Our starting design was a 75-residue helical minibinder aimed at Mms2, an E2 ubiquitin-conjugating family protein from Coemansia. All structures and binding outcomes here were computed, and none was tested by experiment.

The target: MAKVPRNFRLLDELEKSEKGASDGSCTYGLERPEDDIFMVNWVGSILGPHNSLFQNRIYTLKLTCGENYPEVPPTVVFVTKINLGTVVGPDGTVDPKQLDVLNRWEPTSSHTLQSVLSGLRSLMSKDPYRKIPQPEEGSTYPAKKPDAAAACK

The starting binder: SSLPLEELEEIVDYIKDLEKRVTSDRVREMFKKQIEIQIEYLEEFKEQLKESDFKDEEEKEERLEKVDRLIERLR

The two are predicted to dock like this:
């Protein structure tokens, strides 16, 4: 069978995000849909789950789909500060080894941008994460320098 | 050197199936842009096929015709 066409796979994911079927707990979309022809840069949001110290907070994330998506999983970086133990590093980057969907990533219809956000929200709802004291609401990680990204074609 | 025609047919089949499922106007507009890119790829593949040293002219013509049909399916 031919390789899954990256851009059409991402269009399918975008369609699912825009149908309005979401329950509002997680949303995602293109950061700059007018300019991002190859759908590289995505923005996601997660509503902090009930019965947790994330409750009533909205967490914004950047998801980056590289050239080899979906064979290679997206990279995921929180914009909103969060304490999720070692799952999220000091610059907001999600450690792919510590999120099941990223650690066991397969280029199938079940491993998607939606499933990444849902997986993170699931962690937030469970012990010990749900009881971890959080940074000030709405605080954000400092922006990264863009020089490394400019070196890639 | 070039992607086999069978794989191109499978890709076009996938694209047309996805097209049937898209209902969002925004996604449809982006879908059209991606279709144009895919057509450009097929046009380039067609030019490479024309320039190839294919000994069997009947087979070469048949392959060119298949590429034209794939392009027309996307339009």
């Amino acid at each position: 069978m031919a390789k899954v066409p990256r851009n059409f796979r991402l269009l399918d994911e975008l369609e699912k995000s825009e149908k309005g079927a979401s329950d509002g707990s997680c949303t995602y979309g293109l950061e700059r849909p007018e300019d991002d022809i190859f759908m590289v840069n995505w923005v996601g949001s997660i509503l902090g789950p009930h019965n947790s110290l994330f409750q009533n907070r909205i967490y914004t994330l950047k998801l980056t789909c590289g050239e080899n998506y979906p064979e290679v999983p997206p990279t995921v970086v929180f914009v909103t500060k969060i304490n999720l133990g070692t799952v999220v590093g000091p610059d907001g980057t999600v450690d792919p080894k510590q999120l099941d969907v990223l650690n066991r990533w397969e280029p199938t219809s079940s491993h998607t941008l939606q499933s990444v956000l849902s997986g993170l929200r699931s962690l937030m709802s469970k012990d010990p994460y749900r009881k971890i004291p959080q940074p000030e609401e709405g605080s954000t990680y400092p922006a990264k320098k863009p020089d490394a990204a400019a070196a890639c074609k | 050197s070039s992607l086999p025609l069978e794989e191109l047919e499978e890709i076009v089949d996938y694209i047309k199936d996805l097209e049937k499922r898209v209902t969002s106007d925004r996604v449809r507009e982006m879908f059209k842009k991606q279709i144009e890119i895919q057509i450009e790829y097929l046009e380039e593949f067609k030019e490479q096929l024309k320039e190839s040293d294919f000994k069997d002219e009947e087979e070469k013509e048949e392959r060119l015709e298949k590429v034209d049909r794939l392009i027309e399916r996307l339009r």

The binder laid its first two helices against a helix near the target's N-terminus and the neighboring loops. Binder Y14, I15, L18, F31, Q34 and I35 surrounded target F8. Binder R21 formed a salt bridge with target D12, while the loop between the helices hydrogen-bonded to target E15 and E18. Each round applied three swaps to the best design so far, the baseline.

## Round 1

The change was I15Y, V22Y and T23N, and the predicted verdict was strongly destabilizing for binding. Binder I15 had rested against target F8, and binder T23 had hydrogen-bonded to target E15. Two bulky tyrosines may have been hard to accommodate, but the variant could not be placed reliably, so the cause stayed uncertain.

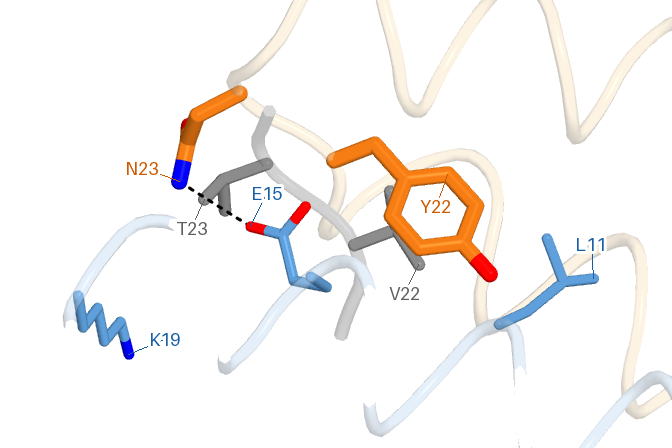
T23N and V22Y near target L11, E15 and K19, with old side chains gray, new ones orange and target residues blue. Each close-up shows one of several predicted models, with close polar atoms joined by dashes; only those that persist from model to model count as bonds in the text.

## Round 2

In the E7K, L18I and I35K variant, predicted recognition of the target was essentially intact. Binder I18 kept leucine's contacts with target F8 and D12, and binder K35 still met that ring, presumably through its hydrocarbon stem. Binder K7 let go of target A2. With no clear gain, the baseline stayed.

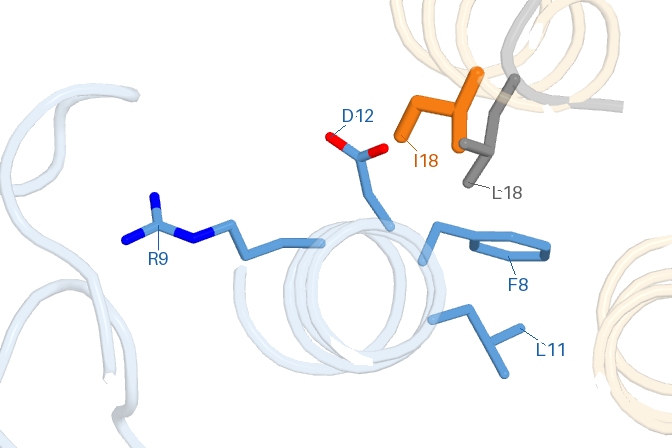
L18I beside target F8, L11 and D12.

## Round 3

Here E7D, K33I and Q38Y raised predicted binding sharply. Binder Q38 had only grazed target F8, whereas tyrosine lay against both F8 and P5. Aromatic rings pair well with phenylalanine and proline, making this the likeliest contributor, though it was not isolated. Binder D7 still met target A2, and binder I33 made no lasting contact. All three swaps entered the baseline.

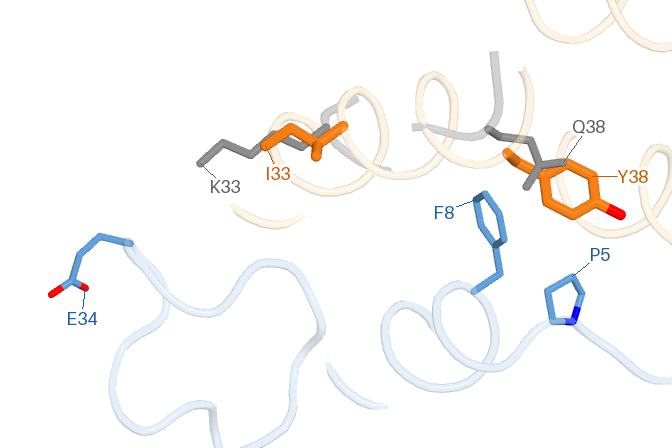
Q38Y and K33I with target P5, F8 and E34.

## Round 4

With D7G, S24A and R26S, the complex was predicted to hold about as tightly as the baseline, which we kept. Binder position 26 lost its salt bridge to target E18 and its contact with target P33, while binder A24 settled against E18. That bridge appeared dispensable, at least in this combination.

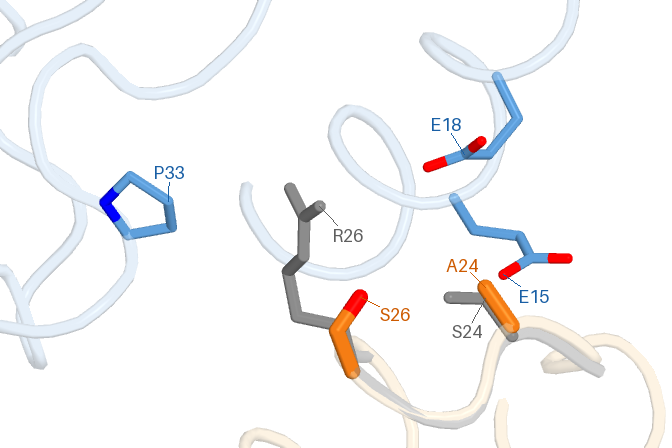
S24A and R26S near target E15, E18 and P33.

## Round 5

The model suggested that V22Y, Q34L and Y38V left affinity far lower than before. Binder L34 could not make glutamine's hydrogen bonds to target N7 and the backbone of target I37. Binder V38 lost hold of target P5 and F8, probably being too short. Binder Y22 added contact with target L11, evidently without compensating.

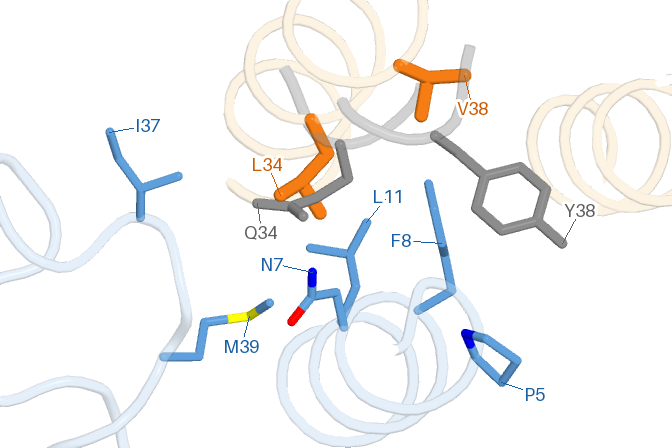
Q34L and Y38V with target P5, N7, F8 and I37.

## Round 6

For I15K, F31S and I35V, the computed verdict was heavily destabilizing. Binder F31 had covered target F8 and L11, which the small, polar serine hardly reached. Binder V35 drew back from target F8, and binder K15 put a charged side chain beside it. Together they probably left this hydrophobic patch poorly buried.

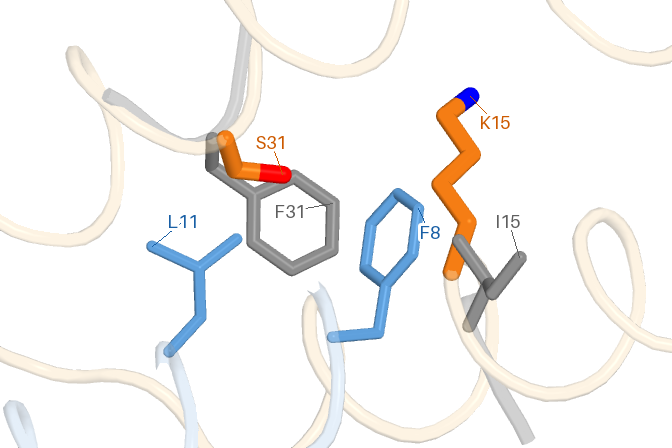
F31S and I15K beside target F8 and L11.

## Round 7

With L18I, V22R and I37S, predicted recognition was much poorer. Binder I18 lost target F8, and binder S37 lost target F38. Binder R22 formed no salt bridge to target E15, and the hydrogen bonds from binder T23 disappeared. Since round 2 had tolerated L18I, suspicion fell on the other two swaps or the combination.

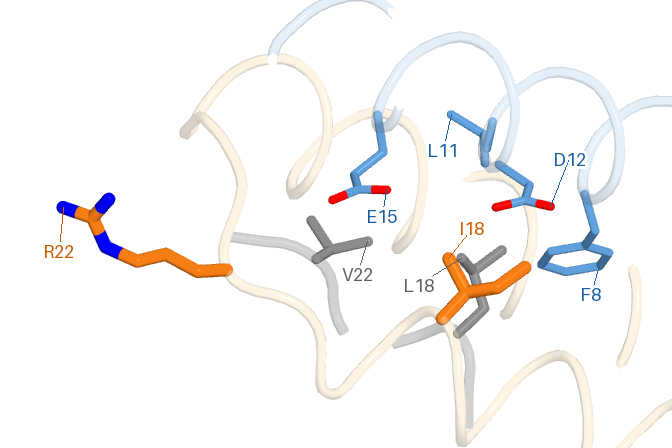
L18I and V22R with target F8, D12 and E15.

## Round 8

Here I11F, S24K and M30V lowered expected binding substantially. Binder M30 had stretched to target L14, L30 and M39, while valine met only target L11, suggesting that this hollow needed a longer side chain. Binder F11 traded target A2 for M1, and binder Y38 lost target P5. Binder K24 touched target E18 without forming a salt bridge.

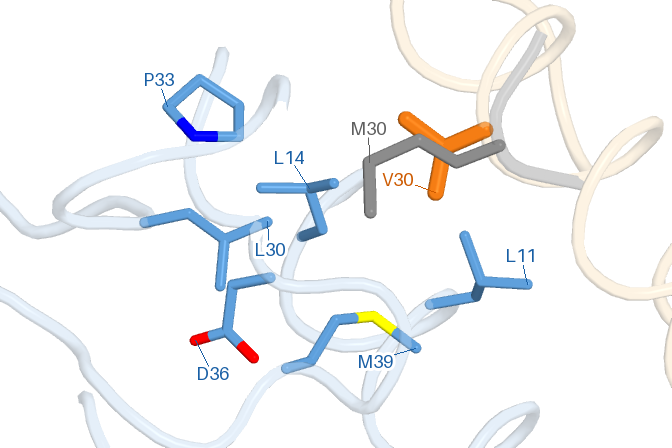
M30V among target L11, L14, L30 and M39.

## Round 9

The I11V, I37S and Y38I complex was predicted to be far weaker than the baseline. Each swap gave something up: binder position 11 lost target A2, position 37 lost target F38, and position 38 lost target P5. Smaller side chains apparently could not span the edges of the site.

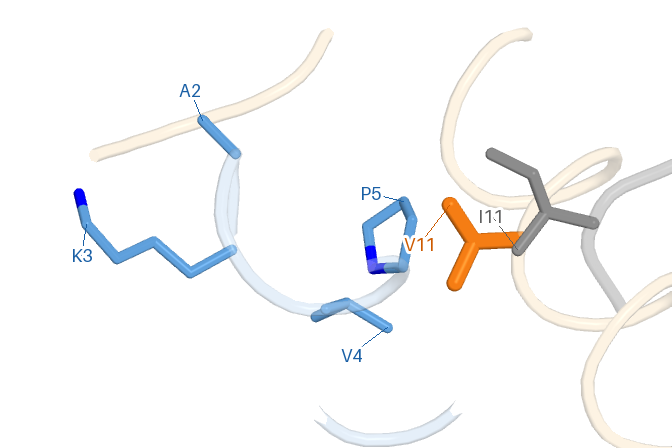
I11V beside target A2, V4 and P5.

## Round 10

The model put affinity far lower after I15M, L18I and R21M. Binder M15 and I18 both still reached target F8, but uncharged M21 could not keep the salt bridge to target D12. Binder I18 and Y14 also let go of D12, so neglecting that acid was a plausible cost.

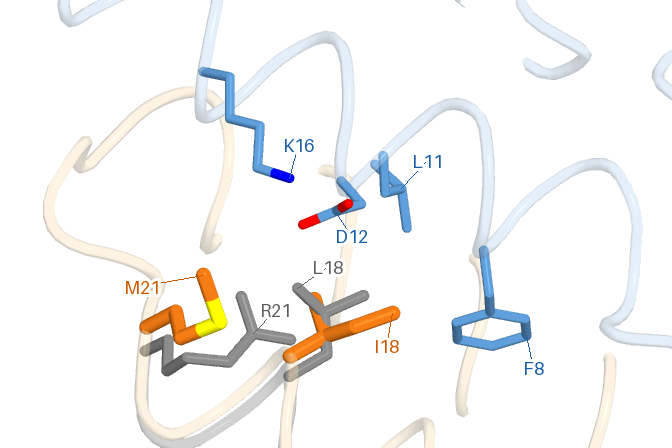
L18I and R21M with target F8, D12 and K16.

## Round 11

Next came E10D, I37R and Y38R, predicted to destabilize binding. Binder D10, one carbon shorter, lost target M1 and the hydrogen bond to the backbone of target A2. Binder R37 and R38 still met target F38 and F8, respectively, but target P5 slipped away from position 38. Charged groups probably suited these nonpolar surfaces poorly.

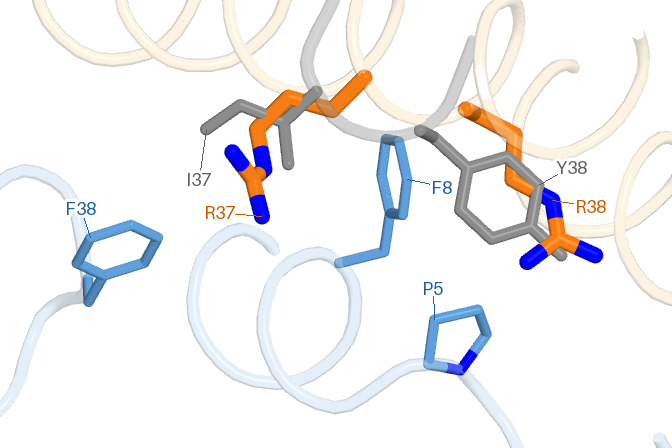
Y38R and I37R with target P5, F8 and F38.

## Round 12

In the I11E, I15F and R21K variant, computed recognition was much worse. Binder F15 reached target P5 as well as F8, but binder E11 placed an acid against that nonpolar proline. Binder K21 kept a positive charge yet lost the bridge to target D12, hinting that arginine's reach and shape mattered.

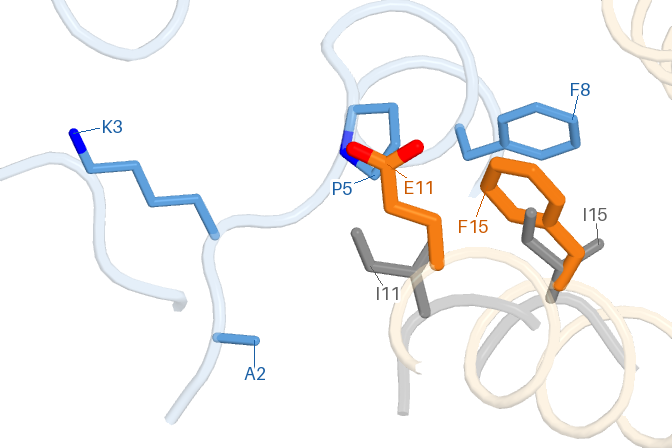
I11E and I15F near target A2, P5 and F8.

## Round 13

Here Y14F, T23Y and S24E reduced predicted binding. Binder F14 gave up a hydrogen bond to target D12 but gained contact with target F8. In the binder's loop, Y23 lost threonine's hydrogen bonds to target E15, and E24 sat close to target E18, where like charges probably repelled.

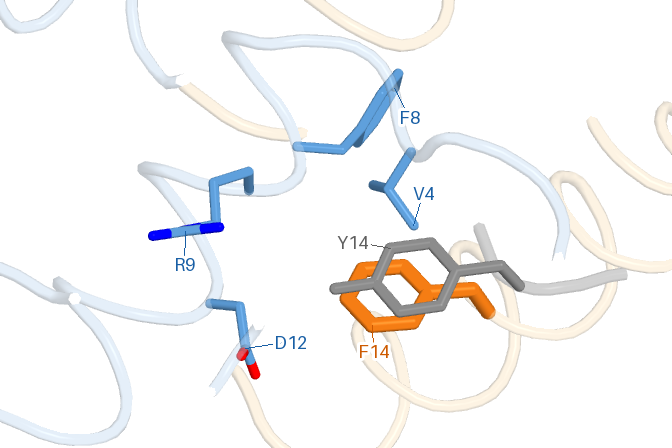
Y14F with target V4, F8 and D12.

## Round 14

With V22R, R26L and I37L, the complex was expected to hold less tightly than the baseline. Binder L37 kept target F38, and binder L26 kept target P33 but lost the bridge to target E18, a loss round 4 had tolerated. As in round 7, binder R22 came with a loosened hold on target E15, perhaps by disturbing the loop.

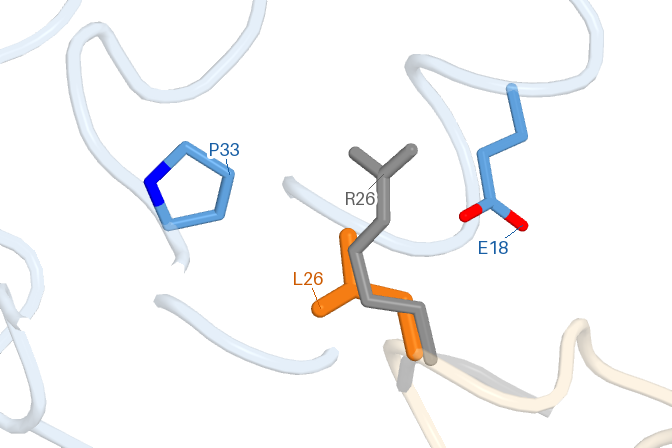
R26L beside target E18 and P33.

## Round 15

The model suggested that E10I, I11D and V22S left affinity lower. Binder I10 and D11 both detached from the target's N-terminal stretch, giving up M1, A2 and P5. Each presumably offered the chemistry its neighbor needed, since position 10 had supplied a hydrogen bond and position 11 a hydrophobic surface. A new hydrogen bond from binder S22 to target E15 did not make up the difference.

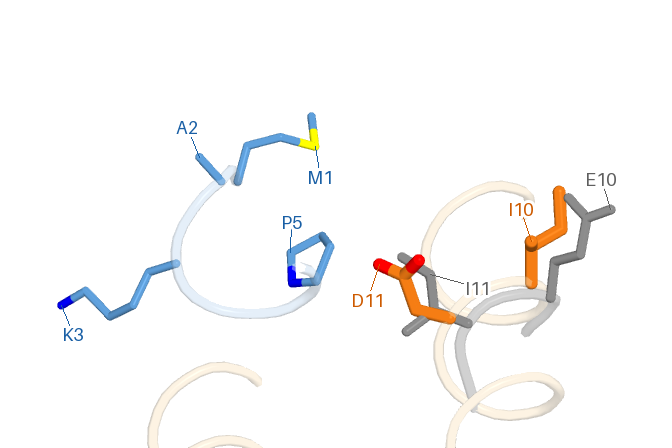
I11D and E10I near target M1, A2 and P5.

## Round 16

For R21S, V22I and Y38W, the predicted verdict was destabilizing. Binder W38 preserved the contacts with target P5 and F8, and binder I22 stayed against target E15. Binder S21 made a backbone hydrogen bond to target K19 but lost the bridge to target D12, the more likely liability.

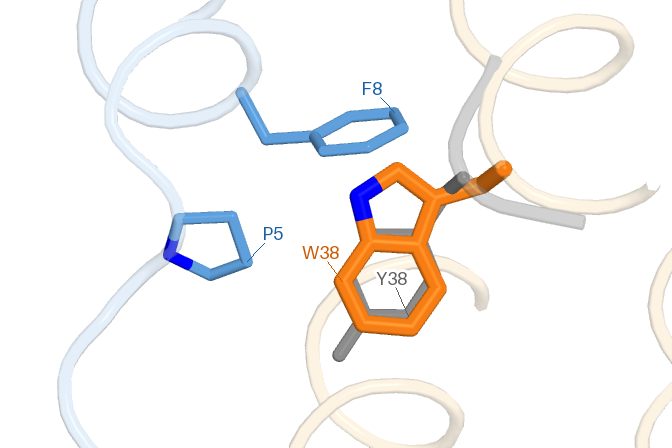
Y38W against target P5 and F8.

## Round 17

In the Y14F, V27I and I35V variant, predicted recognition was better, and all three swaps joined the baseline. Binder F14 lay against target V4, F8 and D12. The larger binder I27 added target E18 to L14 and E15, and binder V35 kept target F8. Binder R21 gained a bridge to target E15, while binder T23 lost its hydrogen bonds. Y14F and I35V had each appeared in a losing round, so their value probably depended on the accompanying swaps.

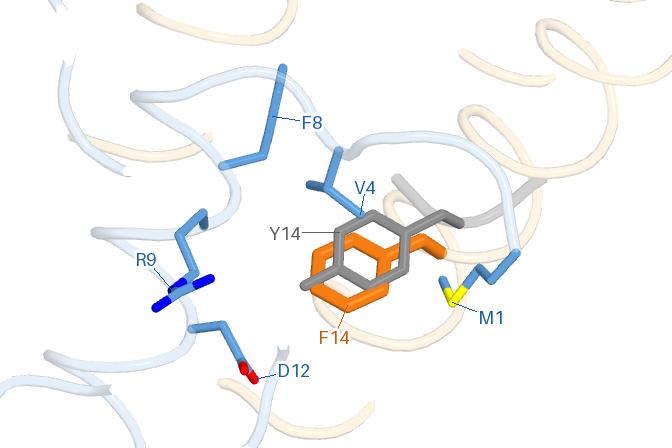
Y14F among target V4, F8 and D12.

## Round 18

Here F31L, Q34L and E65R raised predicted binding, and all were kept. Binder L31 still covered target F8 and L11. Binder L34 exchanged glutamine's hydrogen bonds for contact with target I37 and F38, while binder M30 and I33 also reached that target isoleucine. This suggested a snugger hydrophobic fit than Q34L had found in round 5, when the binder lacked Y38. Binder R65, on the third helix, made no lasting target contact, so the interface did not explain its role.

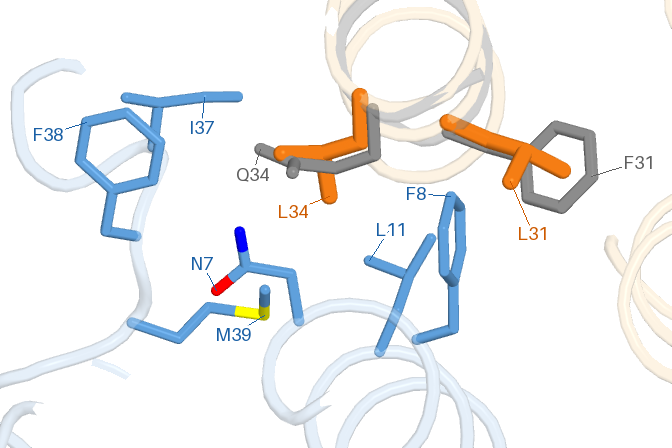
Q34L and F31L with target N7, F8, L11, I37 and F38.

## The final design

That last variant was the best overall, predicted to bind far better than the start, with a confidently modelled interface.

Its sequence: SSLPLEDLEEIVDFIKDLEKRVTSDRIREMLKILVEIYIEYLEEFKEQLKESDFKDEEEKEERLRKVDRLIERLR

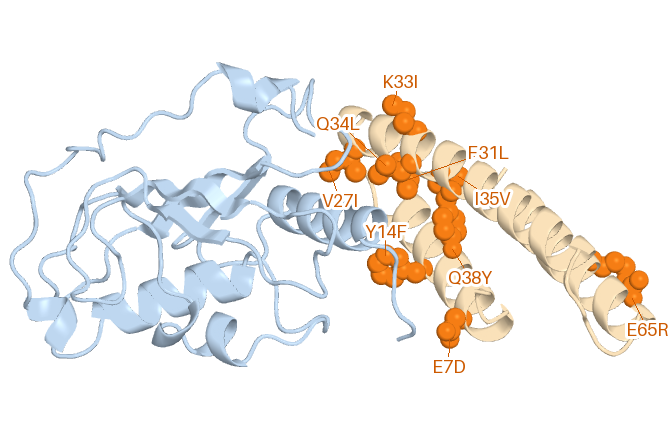
The final complex, with the target pale blue, the binder pale orange and side chains that differ from the start as orange spheres.

Because the swaps came in groups, the lessons for single positions remained inferences. Above all, the predictions favored hydrophobic cover over target F8 and L11, from binder F14, I15, L18, L31, L34 and V35. They favored tyrosine at binder position 38 to span target P5 and F8, and isoleucine at 11 against that same proline. Binder I27 and the long M30 covered target L14, while binder I37 met target F38.

At the rim, they favored arginine at binder position 21 for target D12 and E15, and glutamate at 10 for the backbone of target A2. The things to avoid were small side chains at binder positions 30, 31, 37 and 38, acids at 11, tyrosine or arginine at 22, and a negative charge facing target E18.